# Changing a nanobody against a recombinase

Target, a recombinase: MKRSPLKSRRDKPRRKAPERVQHNRTKPKAGAPPTARERQHIAEVGAMPCLVCGRPSTVHHVTASRHGGRITRTHKRVVPLCPVHHQIQHGPRESVEALNHGGFFDEYGIDLLAVADRLWAAFEARG

Starting nanobody, numbered sequentially along its chain: DVQLVESGGGLVQPGGSLRLSCAASESRDTSPSGAWYRQGPGEQRELVAVIMPTEYPQYADSVKGRFTISRDNAKNMVYLLMSNLRPEDTAVYYCNRYRPFPWGQGTQVTVSS

Modelled complex:
């Protein structure tokens, strides 16, 4: 990959290959792909009904506690939420994206991190 | 427009039991999830129990082992069975079934000797 220039305008010479790759690698990843077991877990969670309304779900990766602290994104911490309760931000604030995890708990009494951890534990117990 | 009606409260002695009920006016508009909250005089409303379609119920630590939330989908009911009641369980109890519902009137539970 190309290197970034070591010096700015001291006119070095020609070699201005930027070190963009190393800087990109220091950013938080968008997410590593799931392992085979993680894919199975995600598929099973996505087939579950929405935790709030029971309608067909998408899969939400839980990245915060109900108290606001950031949680590392993993493919193990997933919960089933329909689009209304997962992602929709227009209209009444009903989704975790609109409410954040604390607001979601205040509205529904559902601790999404706790649910995610229990769903993973149940999956592991089955082998 | 779903209306939620709590019932089943009353005066009981410590150690007693009550079953609270939460009725909804229309079955097709209610979530399979349900929750019970309570509020004592001068206190904030606090979560007591929640039941979800695909998960085990969750309980506040103060009631775990004593209270049981359940539902009857055929009757569109959510219940809270309260056992081994203590004076600190005295509160108005409210149910919630699906956001955004207005809070109902609640049902008073008083545990007193």
């Amino acid at each position: 990959m190309k290197r970034s220039p070591l010096k700015s305008r001291r006119d070095k010479p020609r070699r201005k290959a930027p070190e963009r790759v190393q800087h990109n690698r220091t950013k938080p990843k968008a997410g590593a792909p799931p392992t085979a077991r993680e894919r199975q877990h995600i598929a099973e969670v996505g087939a579950m009904p929405c935790l709030v309304c029971g309608r067909p779900s998408t899969v939400h990766h839980v990245t915060a506690s109900r108290h606001g602290g950031r949680i590392t994104r993993t493919h193990k911490r997933v919960v089933p939420l329909c689009p209304v309760h997962h992602q929709i931000q227009h209209g009444p604030r009903e989704s975790v994206e609109a409410l954040n995890h604390g607001g979601f708990f205040d509205e529904y009494g559902i601790d999404l991190l706790a649910v995610a951890d229990r769903l993973w534990a149940a999956f592991e117990a089955r082998g | 427009d779903v209306q939620l009606v709590e019932s089943g409260g009353g005066l009981v002695q410590p150690g007693g039991s009550l079953r609270l009920s939460c009725a909804a006016s229309e079955s097709r508009d209610t979530s399979p999830s349900g929750a019970w909250y309570r509020q004592g005089p001068g206190e904030q409303r606090e979560l007591v129990a929640v039941i979800m379609p695909t998960e085990y119920p969750q309980y506040a630590d103060s009631v775990k082992g004593r209270f049981t939330i359940s539902r009857d989908n055929a009757k569109n009911m959510v219940y809270l069975l309260m056992s081994n009641l203590r004076p600190e369980d005295t509160a108005v109890y409210y149910c919630n079934r699906y956001r955004p519902f207005p809070w109902g009137q609640g049902t008073q539970v008083t545990v007193s000797s």

All structures and binding effects here come from computation, not measurement.

## T30N and Y56M

Are T30N and Y56M together positive, negative or neutral for predicted affinity?

Positive, most likely. Neither original residue holds a steady contact. Now the binder's M56, in CDR2, lies against target R118, while N30, in CDR1, only grazes target C53. Binder Y98 also shifts from target C53 to Y108. Flexible methionine may suit the arginine's hydrocarbon stem, though neither change is tested alone. This mutant becomes the parent, the best design so far and the base for further changes.

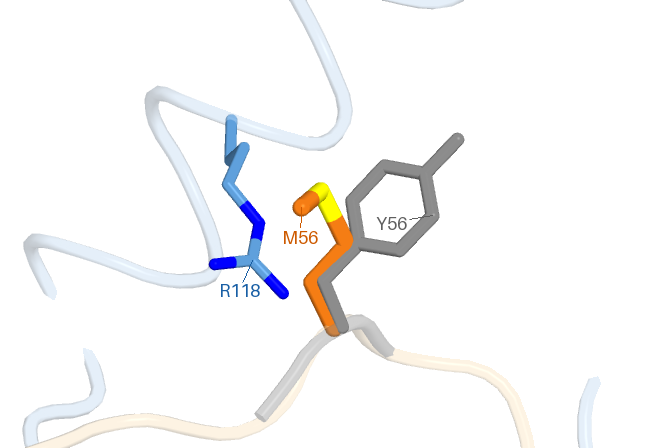
Y56M beside target R118, with the old side chain gray, the new one orange and target residues blue. The close-ups each come from a single predicted structure, whose polar contacts are dashed; some don't hold up in repeat predictions, and the text doesn't count them.

## P32L and M52E

How does the mutant with P32L and M52E fare against the parent?

It is predicted to fare far worse, with no reliable docking position. In the parent, P32 in CDR1 rests on target C53, and M52 in CDR2 contacts target L51, I110 and V115. Putting a charge on that hydrophobic patch is a plausible cause, but P32L may contribute. Both changes are dropped.

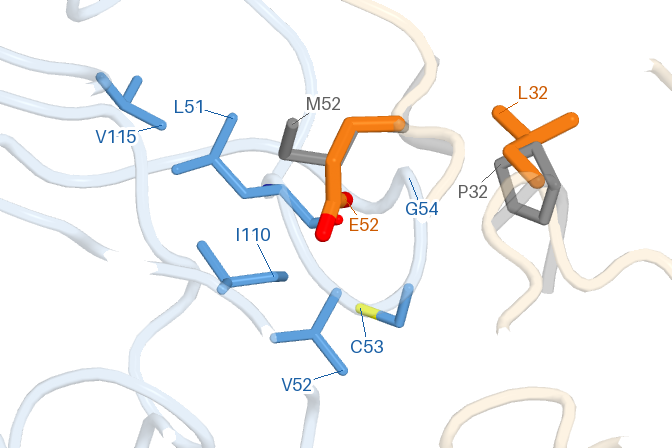
M52E and P32L laid onto the parent's pose, near target L51, C53, I110 and V115.

## Q58Y

Would Q58Y make the binder better?

Probably not; it looks far worse, and the model cannot place it with confidence. The parent's Q58, in CDR2, hydrogen-bonds to the backbone of target D111. A bulky, rigid ring may not fit where the slender glutamine does, so Q58 stays.

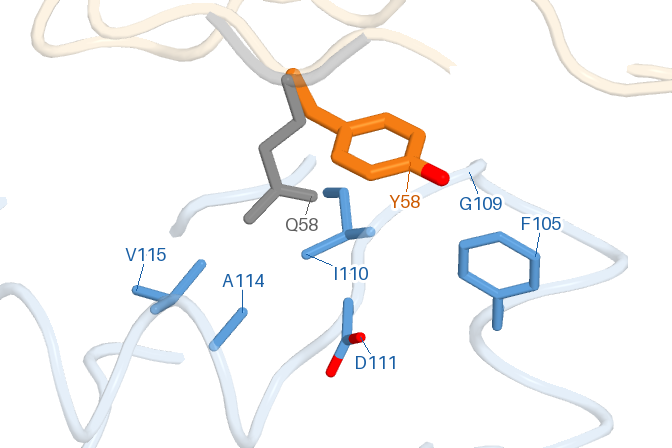
Q58Y laid onto the parent's pose, near target I110, D111 and A114.

## P32Y and Q58H

How do P32Y and Q58H affect the binder relative to the parent?

The mutant probably underperforms it by a wide margin, again lacking a dependable pose. The changes replace the proline on target C53 and the glutamine bonded to target D111. A second ring at binder position 58 raises suspicion there, but this pair alone cannot assign blame. Neither is kept.

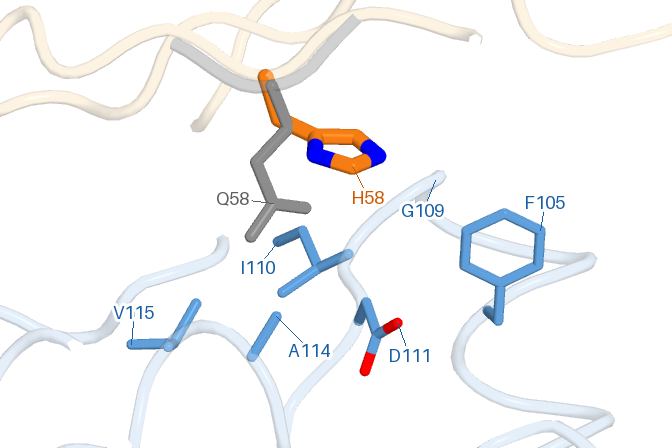
Q58H laid onto the parent's pose, near target I110, D111 and A114.

## P53I and Y98R

If you tried P53I with Y98R, what would you anticipate for binding?

A predicted decline. In CDR2, P53 touches target P49 and L51, whereas isoleucine keeps only P49. In CDR3, R98 still leans on target Y108 but gives up tyrosine's hydrogen bond to that backbone and its contact with target V52. Binder S33 also loosens from target L51 and V52. These losses seem to outweigh new contacts from binder M56 and P57, and the parent stands.

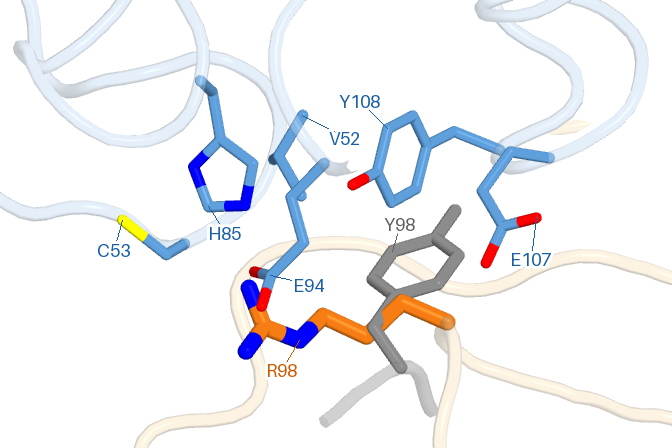
Y98R among target V52, E94, E107 and Y108.

## D29E and N30R

Would you rate D29E with N30R as positive, negative or neutral for affinity?

Neutral, the prediction suggests. The binder's D29 forms a salt bridge with target R55 and N30 brushes target C53, while neither replacement makes a lasting contact. This stretch of CDR1 apparently contributes little, perhaps because exposed salt bridges compete with water. The parent is retained.

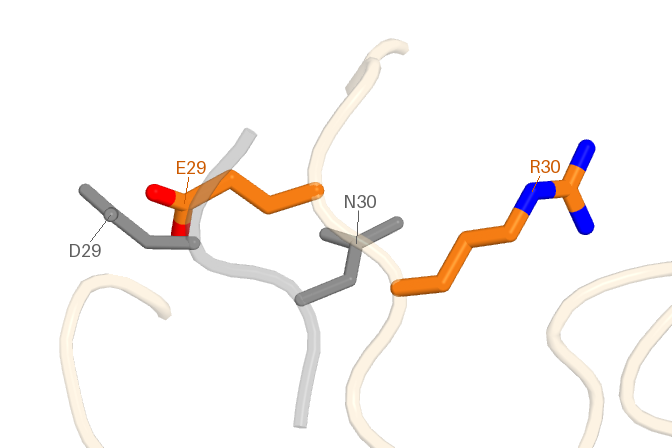
D29E and N30R, with the parent laid onto the new pose and no target residue close enough to draw.

## P32Y

How does the mutant with only P32Y compare with the parent?

It is predicted to fare far better. Proline touches only target C53, while tyrosine covers V52 as well. Binder S31 gains a hydrogen bond to the target's C53 backbone, and binder P53 and M56 reach target G54 and V115. Binder S33 loses a bond to target L51, and binder E55 its salt bridge to target R118.

The gain could come from the ring or from freeing CDR1 of proline's backbone constraint. It also implicates Q58H in the earlier pair. This mutant is the new parent.

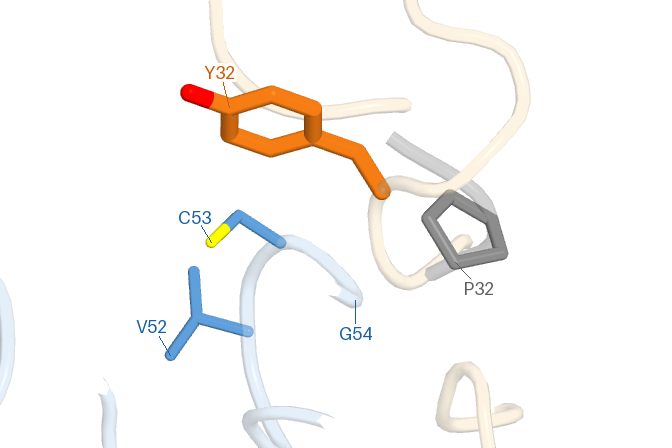
P32Y beside target V52, C53 and G54.

## M56Y and P57R

Would M56Y with P57R improve the binder?

Probably not; the modelled result is far worse. Tyrosine touches the same helical target residues as methionine: V115, R118 and L119. However, the backbone hydrogen bond from binder P57 to target R118 gives way to a glancing contact, and binder Q58 no longer nestles against target D111. Losing proline's rigidity, or setting one arginine near another, may unsettle CDR2, and the ring may fit less well. Both are discarded.

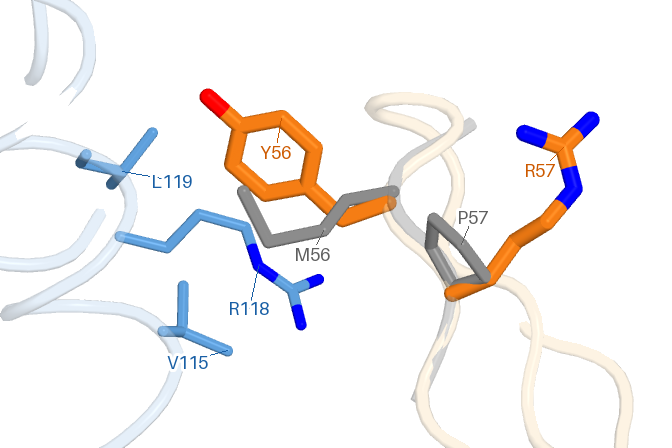
M56Y and P57R against target V115, R118 and L119.

## Y98R and P100S

What do Y98R and P100S do to the binder's standing against the parent?

The mutant probably outperforms it. Y98 lies on target Y108 and bonds to its backbone, while P100 has no steady partner. R98 stays on Y108, forms a salt bridge with target E107 and hydrogen-bonds to the target's R93 backbone. S100 bonds to E107 through both backbone and side chain, and binder R99 now engages target D106 and E107. Binder S31 loses its bond to target C53.

Serine supplies hydrogen-bond donors that proline lacks, which may help CDR3 settle on this acidic helix. Y98R lost ground alongside P53I, so context seems to matter. Both changes enter the parent.

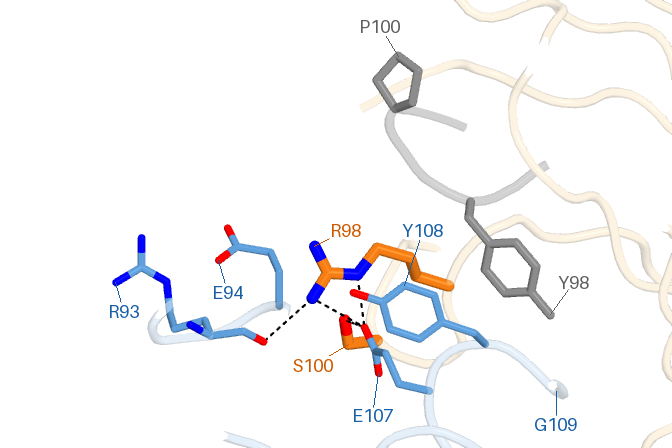
Y98R and P100S near target R93, E107 and Y108.

## R98F and S100N

What would you expect for binding from R98F with S100N?

A steep predicted decline, with no trustworthy pose. Phenylalanine cannot reproduce the parent's salt bridge from R98 to target E107 or its hydrogen bond to target R93. Asparagine is polar but may be too long to bond with E107 as S100 does. Either change could disrupt the network, and neither is adopted.

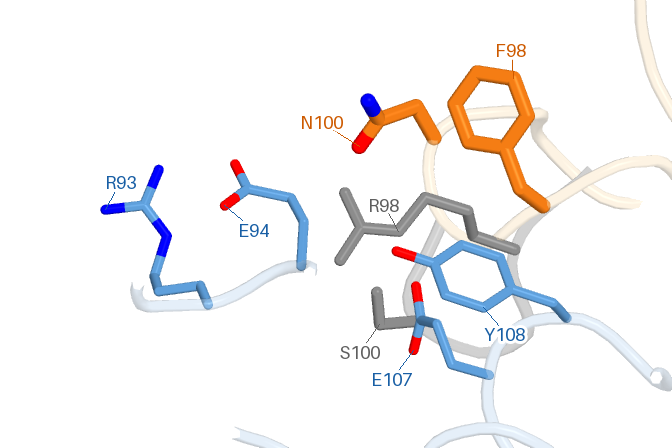
R98F and S100N near target R93, E107 and Y108.

## S31N and S33A

Is the effect of S31N with S33A on affinity positive, negative or neutral?

Most likely neutral, by prediction. Binder position 31 skims target V52, C53 and G54 with either side chain. A33, like serine, sits against target V52 and shares a backbone-to-backbone hydrogen bond with it, so the hydroxyl seems dispensable. Binder D29 pairs with target R55 without evident benefit. The parent stays.

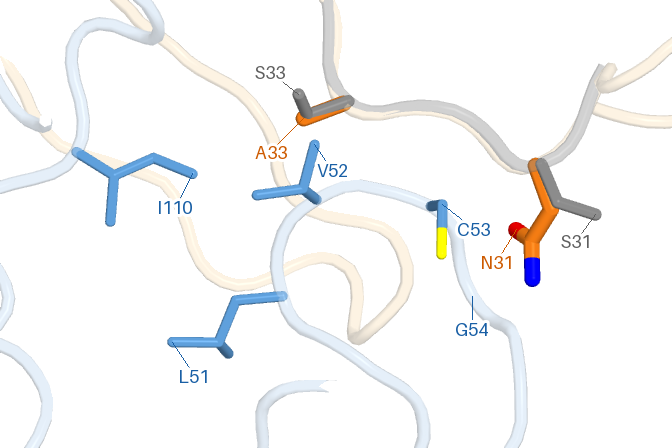
S33A and S31N along target L51, V52, C53 and G54.

## M52N and P57Q

How well does the mutant with M52N and P57Q do against the parent?

Far worse, in the model. The binder's M52 spans target L51, I110 and V115, but the shorter, polar asparagine reaches only L51. Q57 preserves proline's backbone hydrogen bond to target R118. The lost hydrophobic contacts are the visible explanation, though removing proline could also cost something. Both are set aside.

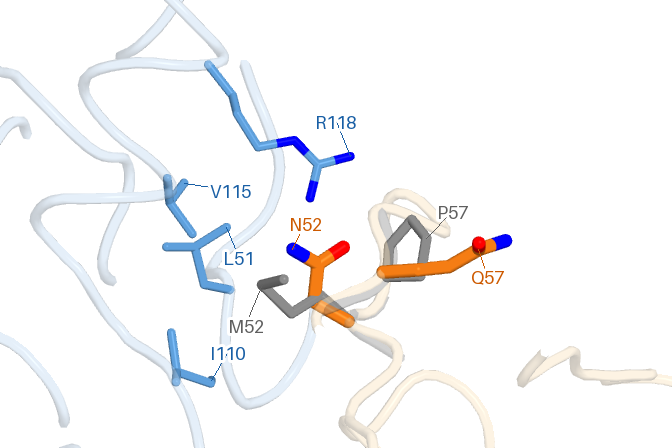
M52N and P57Q near target L51, I110, V115 and R118.

## S31G and T54P

Would S31G and T54P make for a better binder?

Probably not; predicted binding looks unchanged. Glycine brushes target V52, C53 and G54 just as serine does. In CDR2, proline takes over threonine's contact with target P49, which binder P53 now touches too. Both positions appear tolerant of small residues, and the parent carries on.

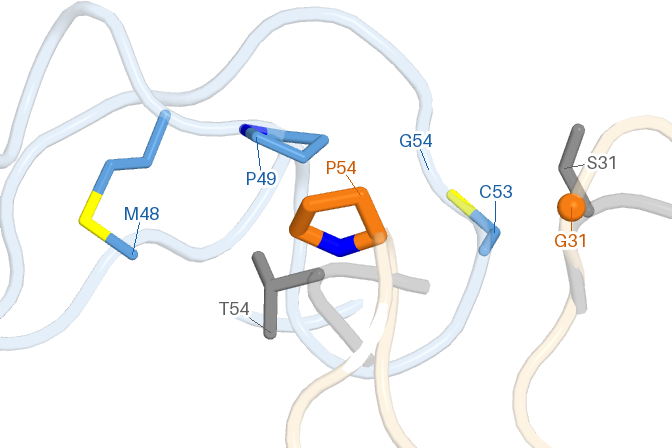
S31G and T54P beside target P49, C53 and G54.

## Y32A and Q58D

How does a mutant carrying Y32A and Q58D measure up to the parent?

It probably matches it. Alanine only grazes target V52 and C53, where tyrosine makes firm contact. Aspartate loses glutamine's hydrogen bond to target D111 and lightly touches target D111, A114 and R118. The contacts do not explain why so little changes. Unless the effects offset each other, escaping proline may matter more than gaining a ring at binder position 32, and avoiding bulk more than bonding at 58. The parent keeps Y32 and Q58.

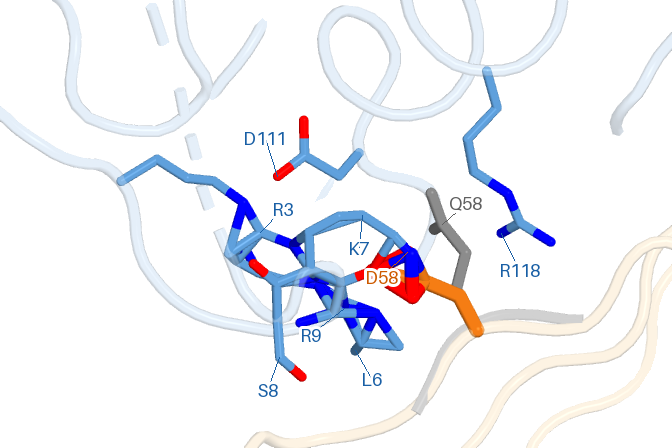
Q58D near target D111, R118 and N-terminal residues including K7 and R9.

## T54W and P57W

If you introduced T54W and P57W, what binding outcome would you anticipate?

A decline is predicted. W54 extends threonine's contact with target P49 to M48 and L51, and W57 keeps the backbone hydrogen bond to target R118. The contacts offer no clear cause; two large rings, or the loss of proline, may strain CDR2. Neither change goes forward.

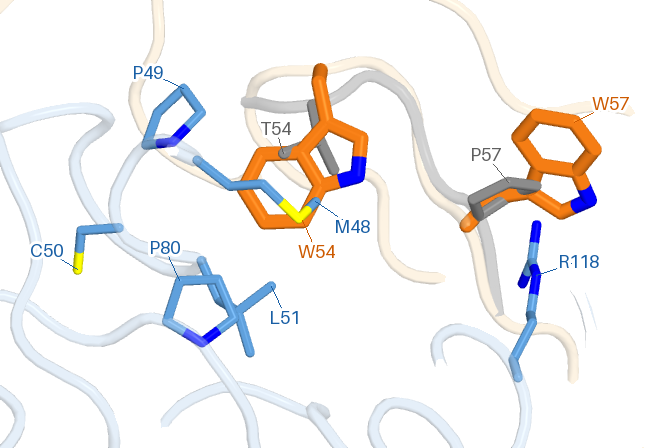
T54W and P57W near target M48, P49, L51 and R118.

## S33G and S100V

Do S33G and S100V rate as positive, negative or neutral for affinity?

Strongly negative, the model suggests. G33 loses both the side-chain contact and the backbone bond with target V52. Since alanine keeps both, this position may need a small side chain to steady it. V100 has no hydroxyl and scarcely meets target E107, to which serine hydrogen-bonds. CDR1 and CDR3 let go together, so their shares are unclear. Both serines stay.

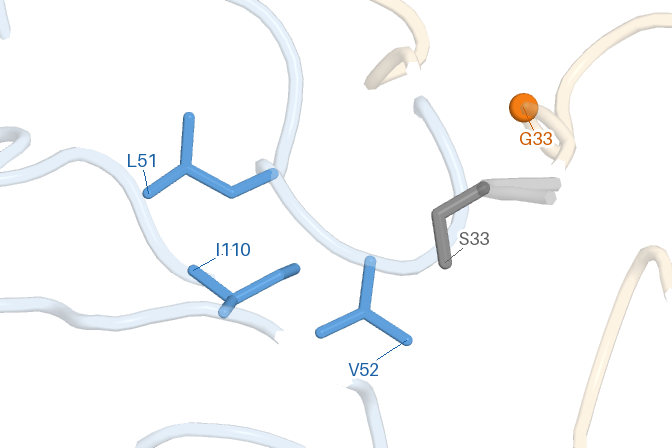
S33G beside target L51, V52 and I110.

## M52I and Q58E

How does the combination of M52I and Q58E fare against the parent?

It is expected to fare far worse. Isoleucine keeps target L51 and I110 but misses V115, suggesting that methionine's reach matters as well as its hydrophobicity. E58 trades glutamine's bond to target D111 for a salt bridge with target R118, and binder M56 leaves target L119. The new charge pair does not rescue the mutant, and neither change is retained.

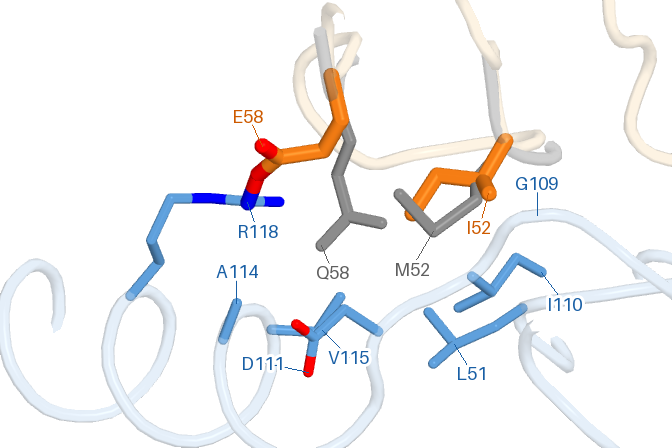
M52I and Q58E near target L51, I110, D111, V115 and R118.

## Q58R

Would Q58R improve the binder?

Probably not; it looks worse in the prediction. Arginine forms no salt bridge with target D111, loses glutamine's hydrogen bond there and only brushes target A114. Binder M56 slips off target V115 and L119, and binder P57 loses its bond to target R118, although binder E55 pairs with that arginine. The long side chain seems to displace CDR2, so Q58 remains.

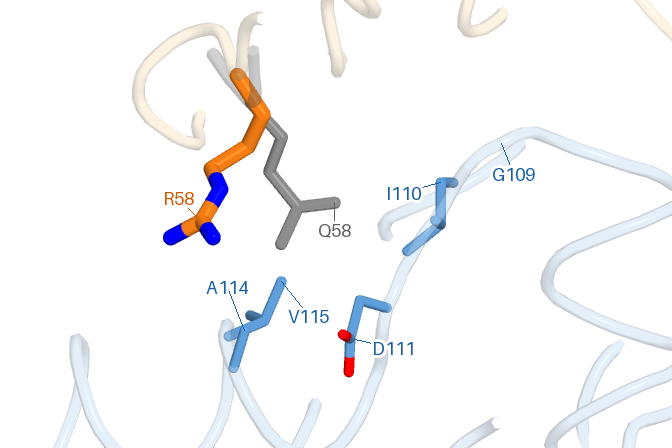
Q58R near target D111, A114 and V115.

## What this target wants from a binder

The best design carries T30N, P32Y, Y56M, Y98R and P100S. It has a confidently modelled interface and is predicted to bind far better than the starting nanobody.

Final sequence: DVQLVESGGGLVQPGGSLRLSCAASESRDNSYSGAWYRQGPGEQRELVAVIMPTEMPQYADSVKGRFTISRDNAKNMVYLLMSNLRPEDTAVYYCNRRRSFPWGQGTQVTVSS

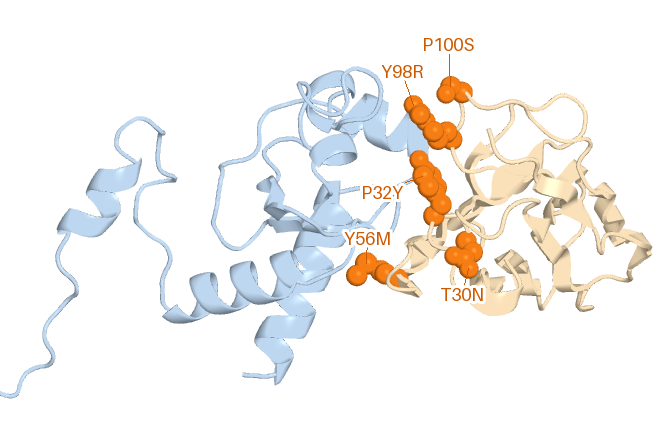
The final complex, with the target pale blue, the binder pale orange and side chains that differ from the start as orange spheres.

The predictions favor a hydrophobic center, with long, flexible methionines at binder position 52, across target L51, I110 and V115, and at 56, along target V115, R118 and L119. Binder L47 and V50, never varied, adjoin them at target G109. Along the target loop at V52, the models prefer tyrosine to proline at binder position 32, though alanine may serve, and serine or alanine at 33.

At the target's acidic E107, they favor hydrogen-bond donors in CDR3: arginine at 98 together with serine at 100, supported by R99. Near target D111, binder position 58 suits glutamine, or possibly aspartate, while rings and arginine do poorly. Binder positions 29 to 31 appear forgiving.

The predictions also argue against polar or shorter residues at binder position 52, glycine at 33, and replacing the prolines at 53 and 57, though each of these was tested only alongside another change. Extra bulk or a new salt bridge is no assurance of better predicted binding.